# Side-chain replacements in a minibinder against a bacterial 4'-phosphopantetheinyl transferase domain-containing protein

The target was a bacterial 4'-phosphopantetheinyl transferase domain-containing protein.

Target sequence: MDGSRRELIGLGHDLQLISELEVASSLREPDVFFTRGELRHFESKVSPLESMAGAFAAKEALFKAIPAADETWFWTDAELVHDHHGAPRFRTHGALAGHLARHRLRVSVSLSHSGGFVSAVVMVTGRTSALTRFFDTTNRAVRRVFRRIPADPAGAPQ

Starting binder sequence: MEKEYEFHVHELPDGRLLLIAYDVETGEAAAAVSIPANPPDPEEAIQRAIEKILAYLERKAREQ

A model of the two together, with the target as the first chain:
Amino acid sequence: MDGSRRELIGLGHDLQLISELEVASSLREPDVFFTRGELRHFESKVSPLESMAGAFAAKEALFKAIPAADETWFWTDAELVHDHHGAPRFRTHGALAGHLARHRLRVSVSLSHSGGFVSAVVMVTGRTSALTRFFDTTNRAVRRVFRRIPADPAGAPQ
Amino acid sequence: MEKEYEFHVHELPDGRLLLIAYDVETGEAAAAVSIPANPPDPEEAIQRAIEKILAYLERKAREQ
Repeated sequence: MDGSRRELIGLGHDLQLISELEVASSLREPDVFFTRGELRHFESKVSPLESMAGAFAAKEALFKAIPAADETWFWTDAELVHDHHGAPRFRTHGALAGHLARHRLRVSVSLSHSGGFVSAVVMVTGRTSALTRFFDTTNRAVRRVFRRIPADPAGAPQ
Repeated sequence: MEKEYEFHVHELPDGRLLLIAYDVETGEAAAAVSIPANPPDPEEAIQRAIEKILAYLERKAREQ
């Protein structure tokens, strides 16, 4: 995997008013929007509602960022977890995980809290395999040379 | 045997659709999916999402 050839594939943002989620009872039903692990994590925090709003905004931003016109995603397949520094990360499951793997996509998330709002930004990057990039470049170069040699004025070289 | 589900479709401001399946007997949500914005055929996208949810719920029921 060559990280030096990553391209921005998608960018998603979501801004969530924390208090709007207080009355949404279906958000607390297990394995609907959030995994049981996520729900336990929210309840362990000083502000469970703020923690839940962060995860909600993160998933919304992710779903906006992924270029998948014919795919639907279970909310629980985009699990938000935290590393030792408290930084959010996605752990993906099911069809979502398969999609990311097939298209060699990486997902990054950042959260910010202020003024009763949570903001989430999700960046989706993809890498083009060296072989795939080589084929694209070679294919274009071959077509340009082919047109110039047979005196194709409409295809003048660049 | 088979459970009945009621599907609610919510259109979001950015054009995404949120589909929630509710268990008819309990009234509780059982699954939620996000459908990407501006699908070429929204009715087909909803139907495919319904089928995906039903398959998921059937599998979940067998694991219990």

All structures and binding outcomes described here were predicted computationally, and none was measured by experiment.

1. The first design replaced V with F at position 33, in the binder's third strand, and was expected to be a weaker binder than the starting sequence, which remained the current lead. V33 had rested against target W73 and F74, whereas the design with F33 could not be placed reliably on the target. The larger ring may not have fitted beside these aromatic residues.

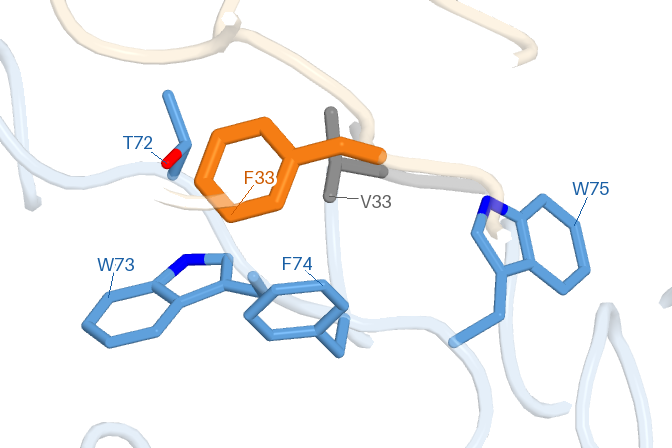
V to F at position 33, with the old side chain in gray, the new one in orange and target T72, W73, F74 and W75 in blue. Throughout, dashed lines are the polar contacts of just the one model drawn; a bond that most other predictions lack is treated as absent in the text.

2. Replacing K with F at position 52, in the binder's helix, also weakened predicted binding and was not kept. K52 had donated a hydrogen bond to the backbone of target T72 and lain against target F74. The new complex was too uncertain to interpret, but a phenylalanine side chain cannot form that bond, which plausibly contributed to the loss.

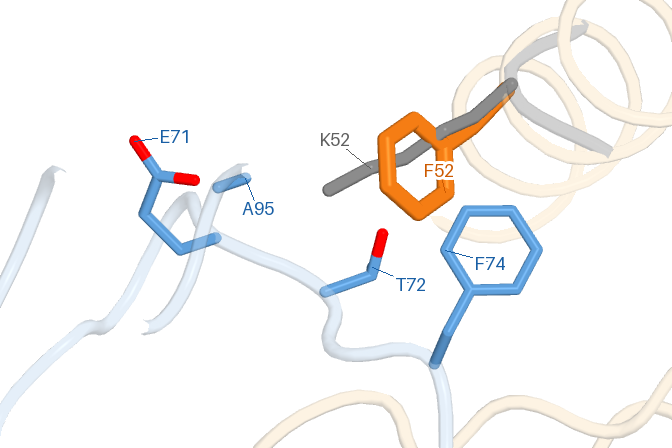
K to F at position 52, shown with target E71, T72, F74 and A95.

3. A design with Y to F at position 22, in the second strand, was expected to bind about as well as the current lead. Y22 had only grazed target S26, so its hydroxyl group probably added little, although the variant's position on the target was uncertain. The tyrosine was retained.

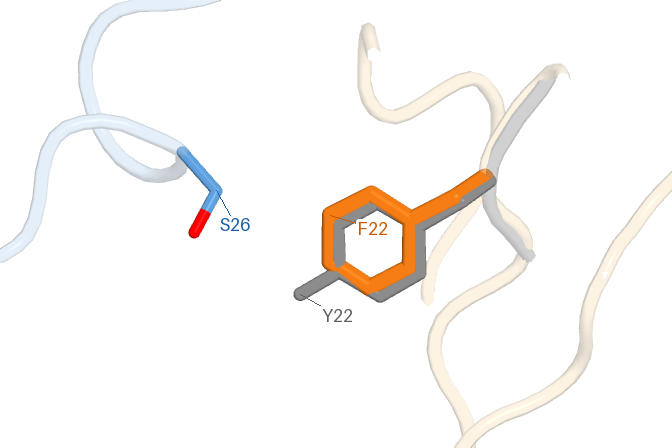
Y to F at position 22, shown with target S26.

4. The next design combined E to K at position 28, S to N at position 34, A to G at position 49 and A to E at position 61. It was expected to be a much stronger binder and became the current lead. In a binder loop, K28 lay against target E29 as E28 had, possibly relieving repulsion between acidic side chains, although no salt bridge appeared. In the third strand, N34 preserved the serine's contact with target F63 and its backbone hydrogen bond to target W73. In the helix, G49 gave up a marginal contact with target T72, and position 61 had no stable contact before or after. The binder also shifted, bringing its A29 against target S26 and its K52 against target T72, while drawing its R16 away from target K64 and loosening its I53 from target F74. No single replacement could be credited, and all four were carried forward.

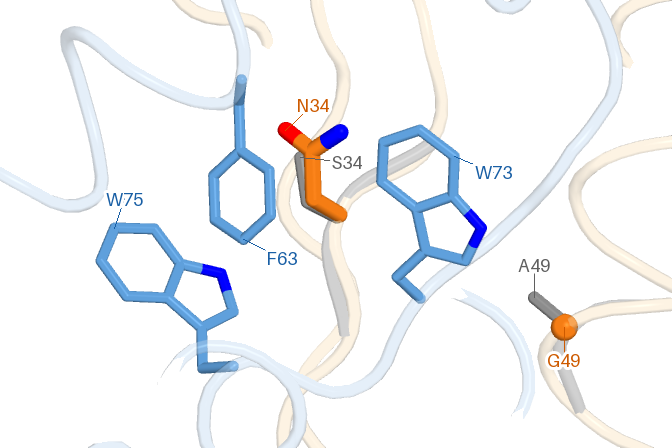
S to N at position 34 and A to G at position 49, shown with target F63, W73 and W75.

5. With L to R at position 17, in the second strand, the design was expected to be a weaker binder than the current lead and was set aside. Neither residue engaged the target consistently, so direct contacts did not explain the result. The binder did move, and a charge in place of a hydrophobic side chain may have disturbed its own fold.

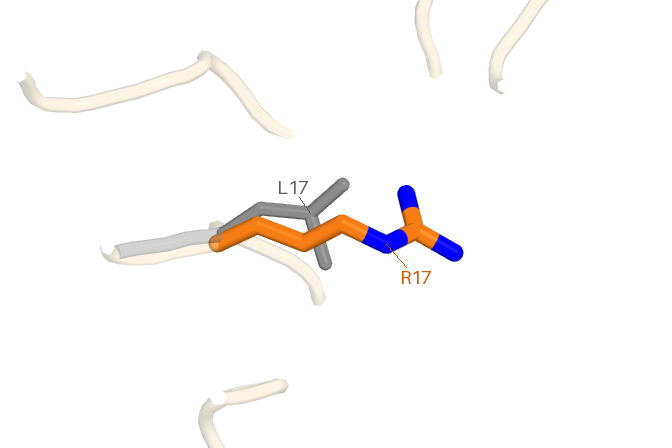
L to R at position 17, with no target residue near enough to be drawn.

6. Four replacements were made together: H to Y at position 8, A to E at position 30, V to M at position 33 and I to Y at position 53. A much weaker binder was predicted, and none was kept. Position 8, in the first strand, had no lasting target contact in either form. In the third strand, E30 brushed target D31 and V32 as the alanine had, now placing an acid near an acid, while M33 kept the valine's contacts with target T72 and F74 but lost target W73. In the shifted complex, binder Y53 and A31 settled against target F74, and binder A29 left target S26. Charge repulsion or crowding around target F74 could have been responsible, but the effects could not be separated.

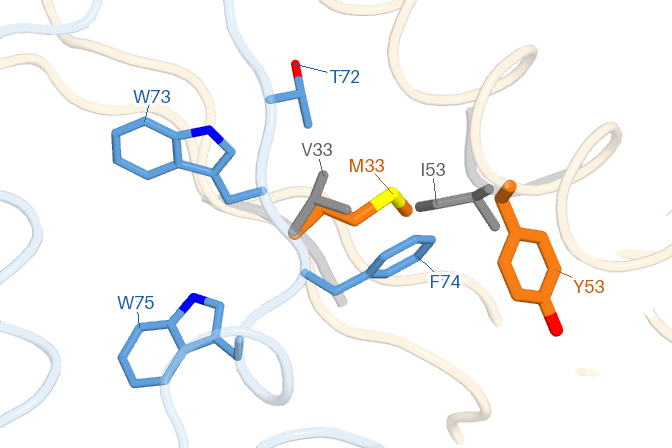
V to M at position 33 and I to Y at position 53, shown with target T72, W73, F74 and W75.

7. Changing Y to F at position 56, in the helix, left predicted binding essentially unchanged, and the current lead stood. Both rings lay against target F74, although the binder shifted and its R16 came near the like-charged target K64. The contact at position 56 therefore seemed to depend on the ring more than on the hydroxyl group.

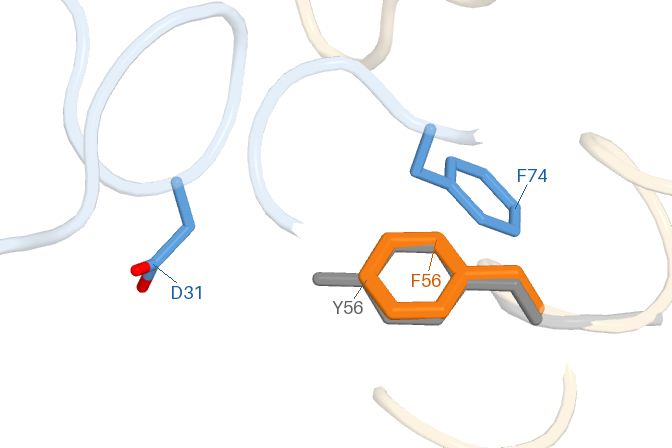
Y to F at position 56, shown with target D31 and F74.

8. The design carrying I to D at position 35, in the third strand, was expected to be a much weaker binder and was discarded. I35 had made only a glancing contact with target T72, seemingly too little to explain the loss, and the variant gave no dependable binding arrangement. Aspartate is charged and poorly suited to strands, so it may have destabilized the segment that paired with the target's backbone.

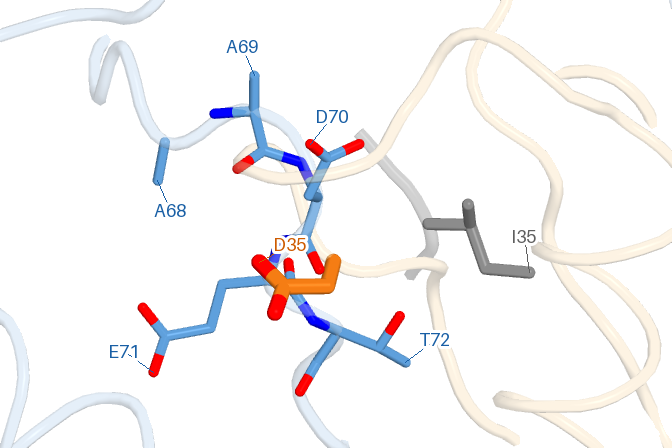
I to D at position 35, shown with target A68, A69, D70, E71 and T72.

9. Replacing E with Y at position 11, in the first strand, gave a design expected to be neither stronger nor weaker than the current lead. E11 had lacked a stable partner, whereas Y11 reached target A141. As the binder moved, its E2 formed a salt bridge with target R148 and its K3 a backbone hydrogen bond with target I149, while its P36 lost target A69. These contacts toward the target's C-terminus brought no apparent net benefit, and the replacement was not kept.

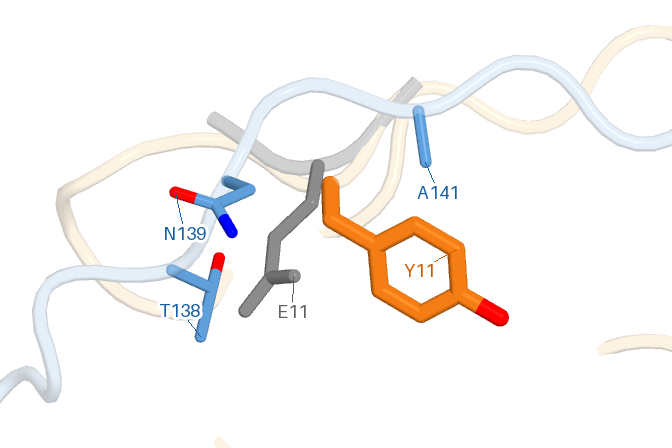
E to Y at position 11, shown with target T138, N139 and A141.

10. Another design combined F to L at position 7, R to K at position 16, A to W at position 32 and K to N at position 60. Predicted binding was far weaker, and the current lead was retained. No reliable complex emerged, leaving only the old contacts as a guide. Binder F7 had made no stable target contact, and binder K60 had just reached target D31. In the second strand, R16 had formed a salt bridge with target E60 and leaned on target F63. In the third, A32 had nestled among target V32, F33 and W75, with a backbone hydrogen bond to W75. Tryptophan could well have overfilled that space, although its effect was not isolated.

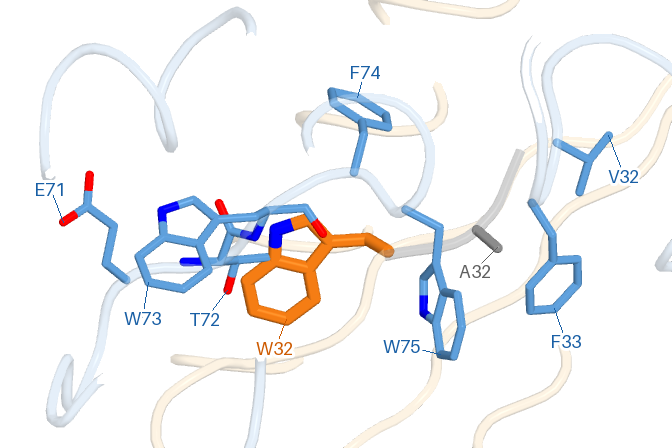
A to W at position 32, shown with target residues including V32, F33, W73, F74 and W75.

11. With E to R at position 6, in the first strand, the design was expected to be a stronger binder and became the current lead. The binder shifted, but neither residue held a persistent target contact, so the contacts left the gain unexplained. A more positive binder may have better suited a site containing target E29, D31, E60, D70 and E71.

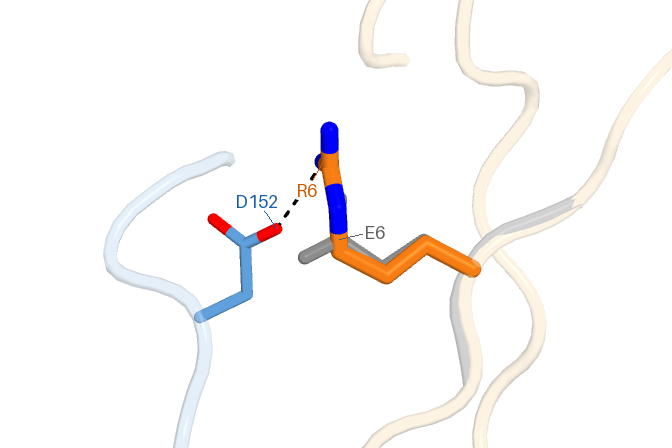
E to R at position 6, shown with target D152.

12. Changing L to K at position 12, also in the first strand, strengthened predicted binding again, and this design became the current lead. L12 had scarcely reached target E60, whereas K12 formed a salt bridge with it as the binder adjusted its position. The gain probably came from giving this acidic residue a further positive partner alongside binder R16.

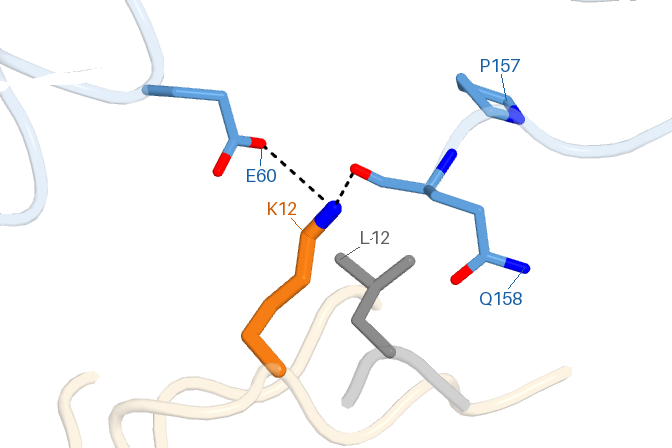
L to K at position 12, shown with target E60, P157 and Q158.

13. The replacement of R with E at position 16 was expected to yield a much weaker binder and was rejected. R16 had formed a salt bridge with target E60 and rested on target F63, despite lying near the positive target K64. In the shifted complex, E16 lost both favorable contacts and placed a negative charge near target E60. Pairing with that glutamate thus appeared to matter more than avoiding the lysine.

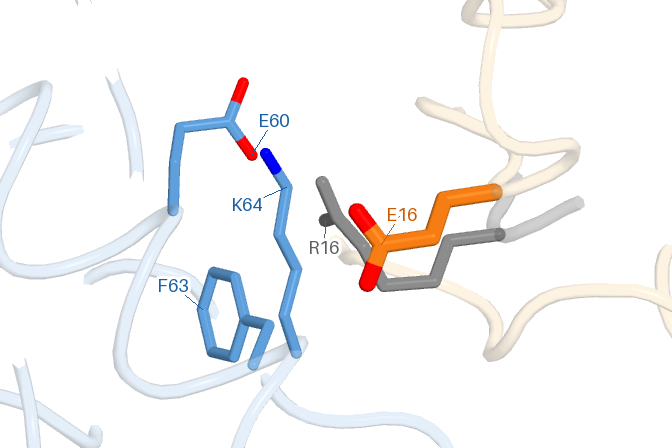
R to E at position 16, shown with target E60, F63 and K64.

14. For V to T at position 33, the prediction was a weaker binder, and valine stayed. T33 still touched target T72, W73 and F74, and a shift brought binder P36 against target W73, so lost contacts did not account for the result. Threonine resembles valine in shape but exchanges a methyl for a hydroxyl group, suggesting that this largely aromatic patch favored a nonpolar partner.

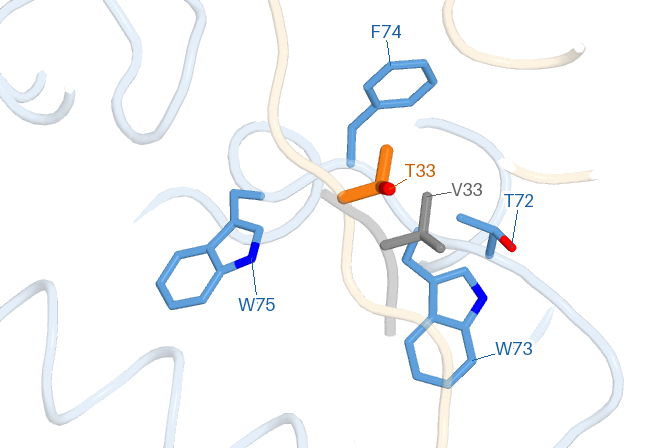
V to T at position 33, shown with target T72, W73, F74 and W75.

15. A design with P to Q at position 40 was expected to bind much like the current lead and was not adopted. Neither residue in this binder loop made sustained contact with the target, consistent with a position that contributed little to the interface.

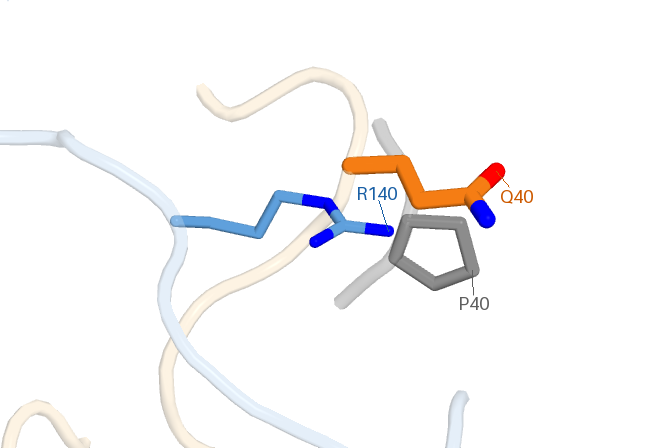
P to Q at position 40, shown with target R140.

16. The replacements R to F at position 6, E to Y at position 43, Q to N at position 47 and Y to Q at position 56 were made together. The design was expected to be a weaker binder and was not kept. Binder positions 6, 43 and 47 had no stable target contacts before or after, and Q56 still met target F74 in the shifted complex. Losing the positive charge at position 6 or the ring at position 56 might have mattered, but neither change was tested alone.

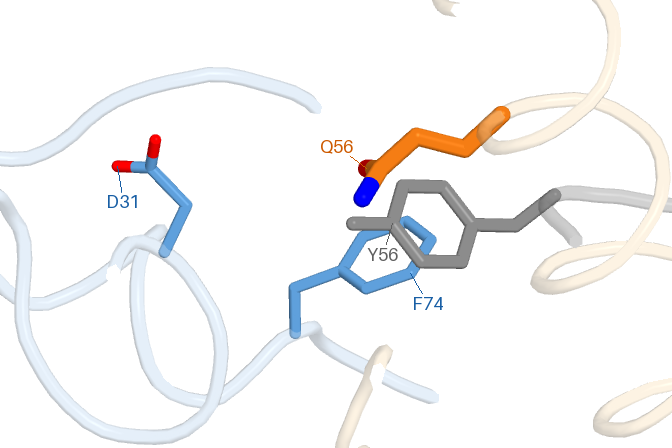
Y to Q at position 56, shown with target D31 and F74.

Design 12 was the best overall. It had a confidently predicted interface and was expected to be a much stronger binder than the starting sequence. It carried E to R at position 6, L to K at position 12, E to K at position 28, S to N at position 34, A to G at position 49 and A to E at position 61.

Final binder sequence: MEKEYRFHVHEKPDGRLLLIAYDVETGKAAAAVNIPANPPDPEEAIQRGIEKILAYLERKEREQ

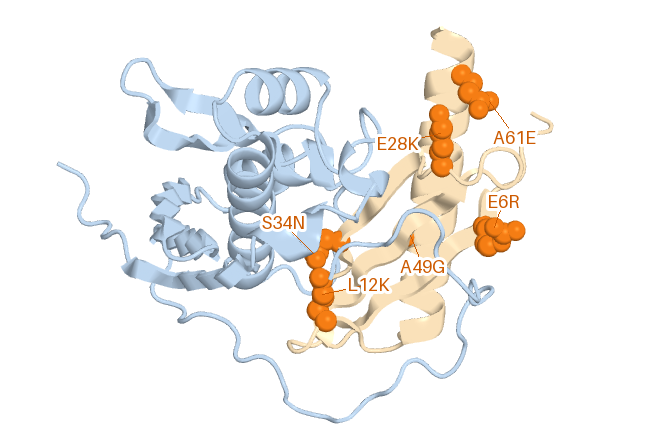
The whole final complex, with the target in pale blue, the binder in pale orange and the side chains that differ from the start as orange spheres.

The predictions favored a binder whose third strand paired, through the backbone at positions 32 and 34, with target W75 and W73. Compact nonpolar side chains suited this strand: valine at 33, isoleucine at 35 and probably alanine at 32. Beside it, binder L18 and I20 covered target F33, although neither was varied. From the helix, the predictions favored a lysine at 52 that could bond to the backbone of target T72, and accepted either tyrosine or phenylalanine at 56 against target F74. They also favored positive side chains at binder positions 12 and 16, facing target E60, and arginine at 6 despite its lack of a stable contact. Binder K28, beside target E29, was supported only as part of a combined change.

The replacements to avoid in the binder, according to the predictions, were an acid at 16 or 35, arginine at 17, phenylalanine at 52, and a bulky or polar residue at 33, with added bulk at 32 also suspect.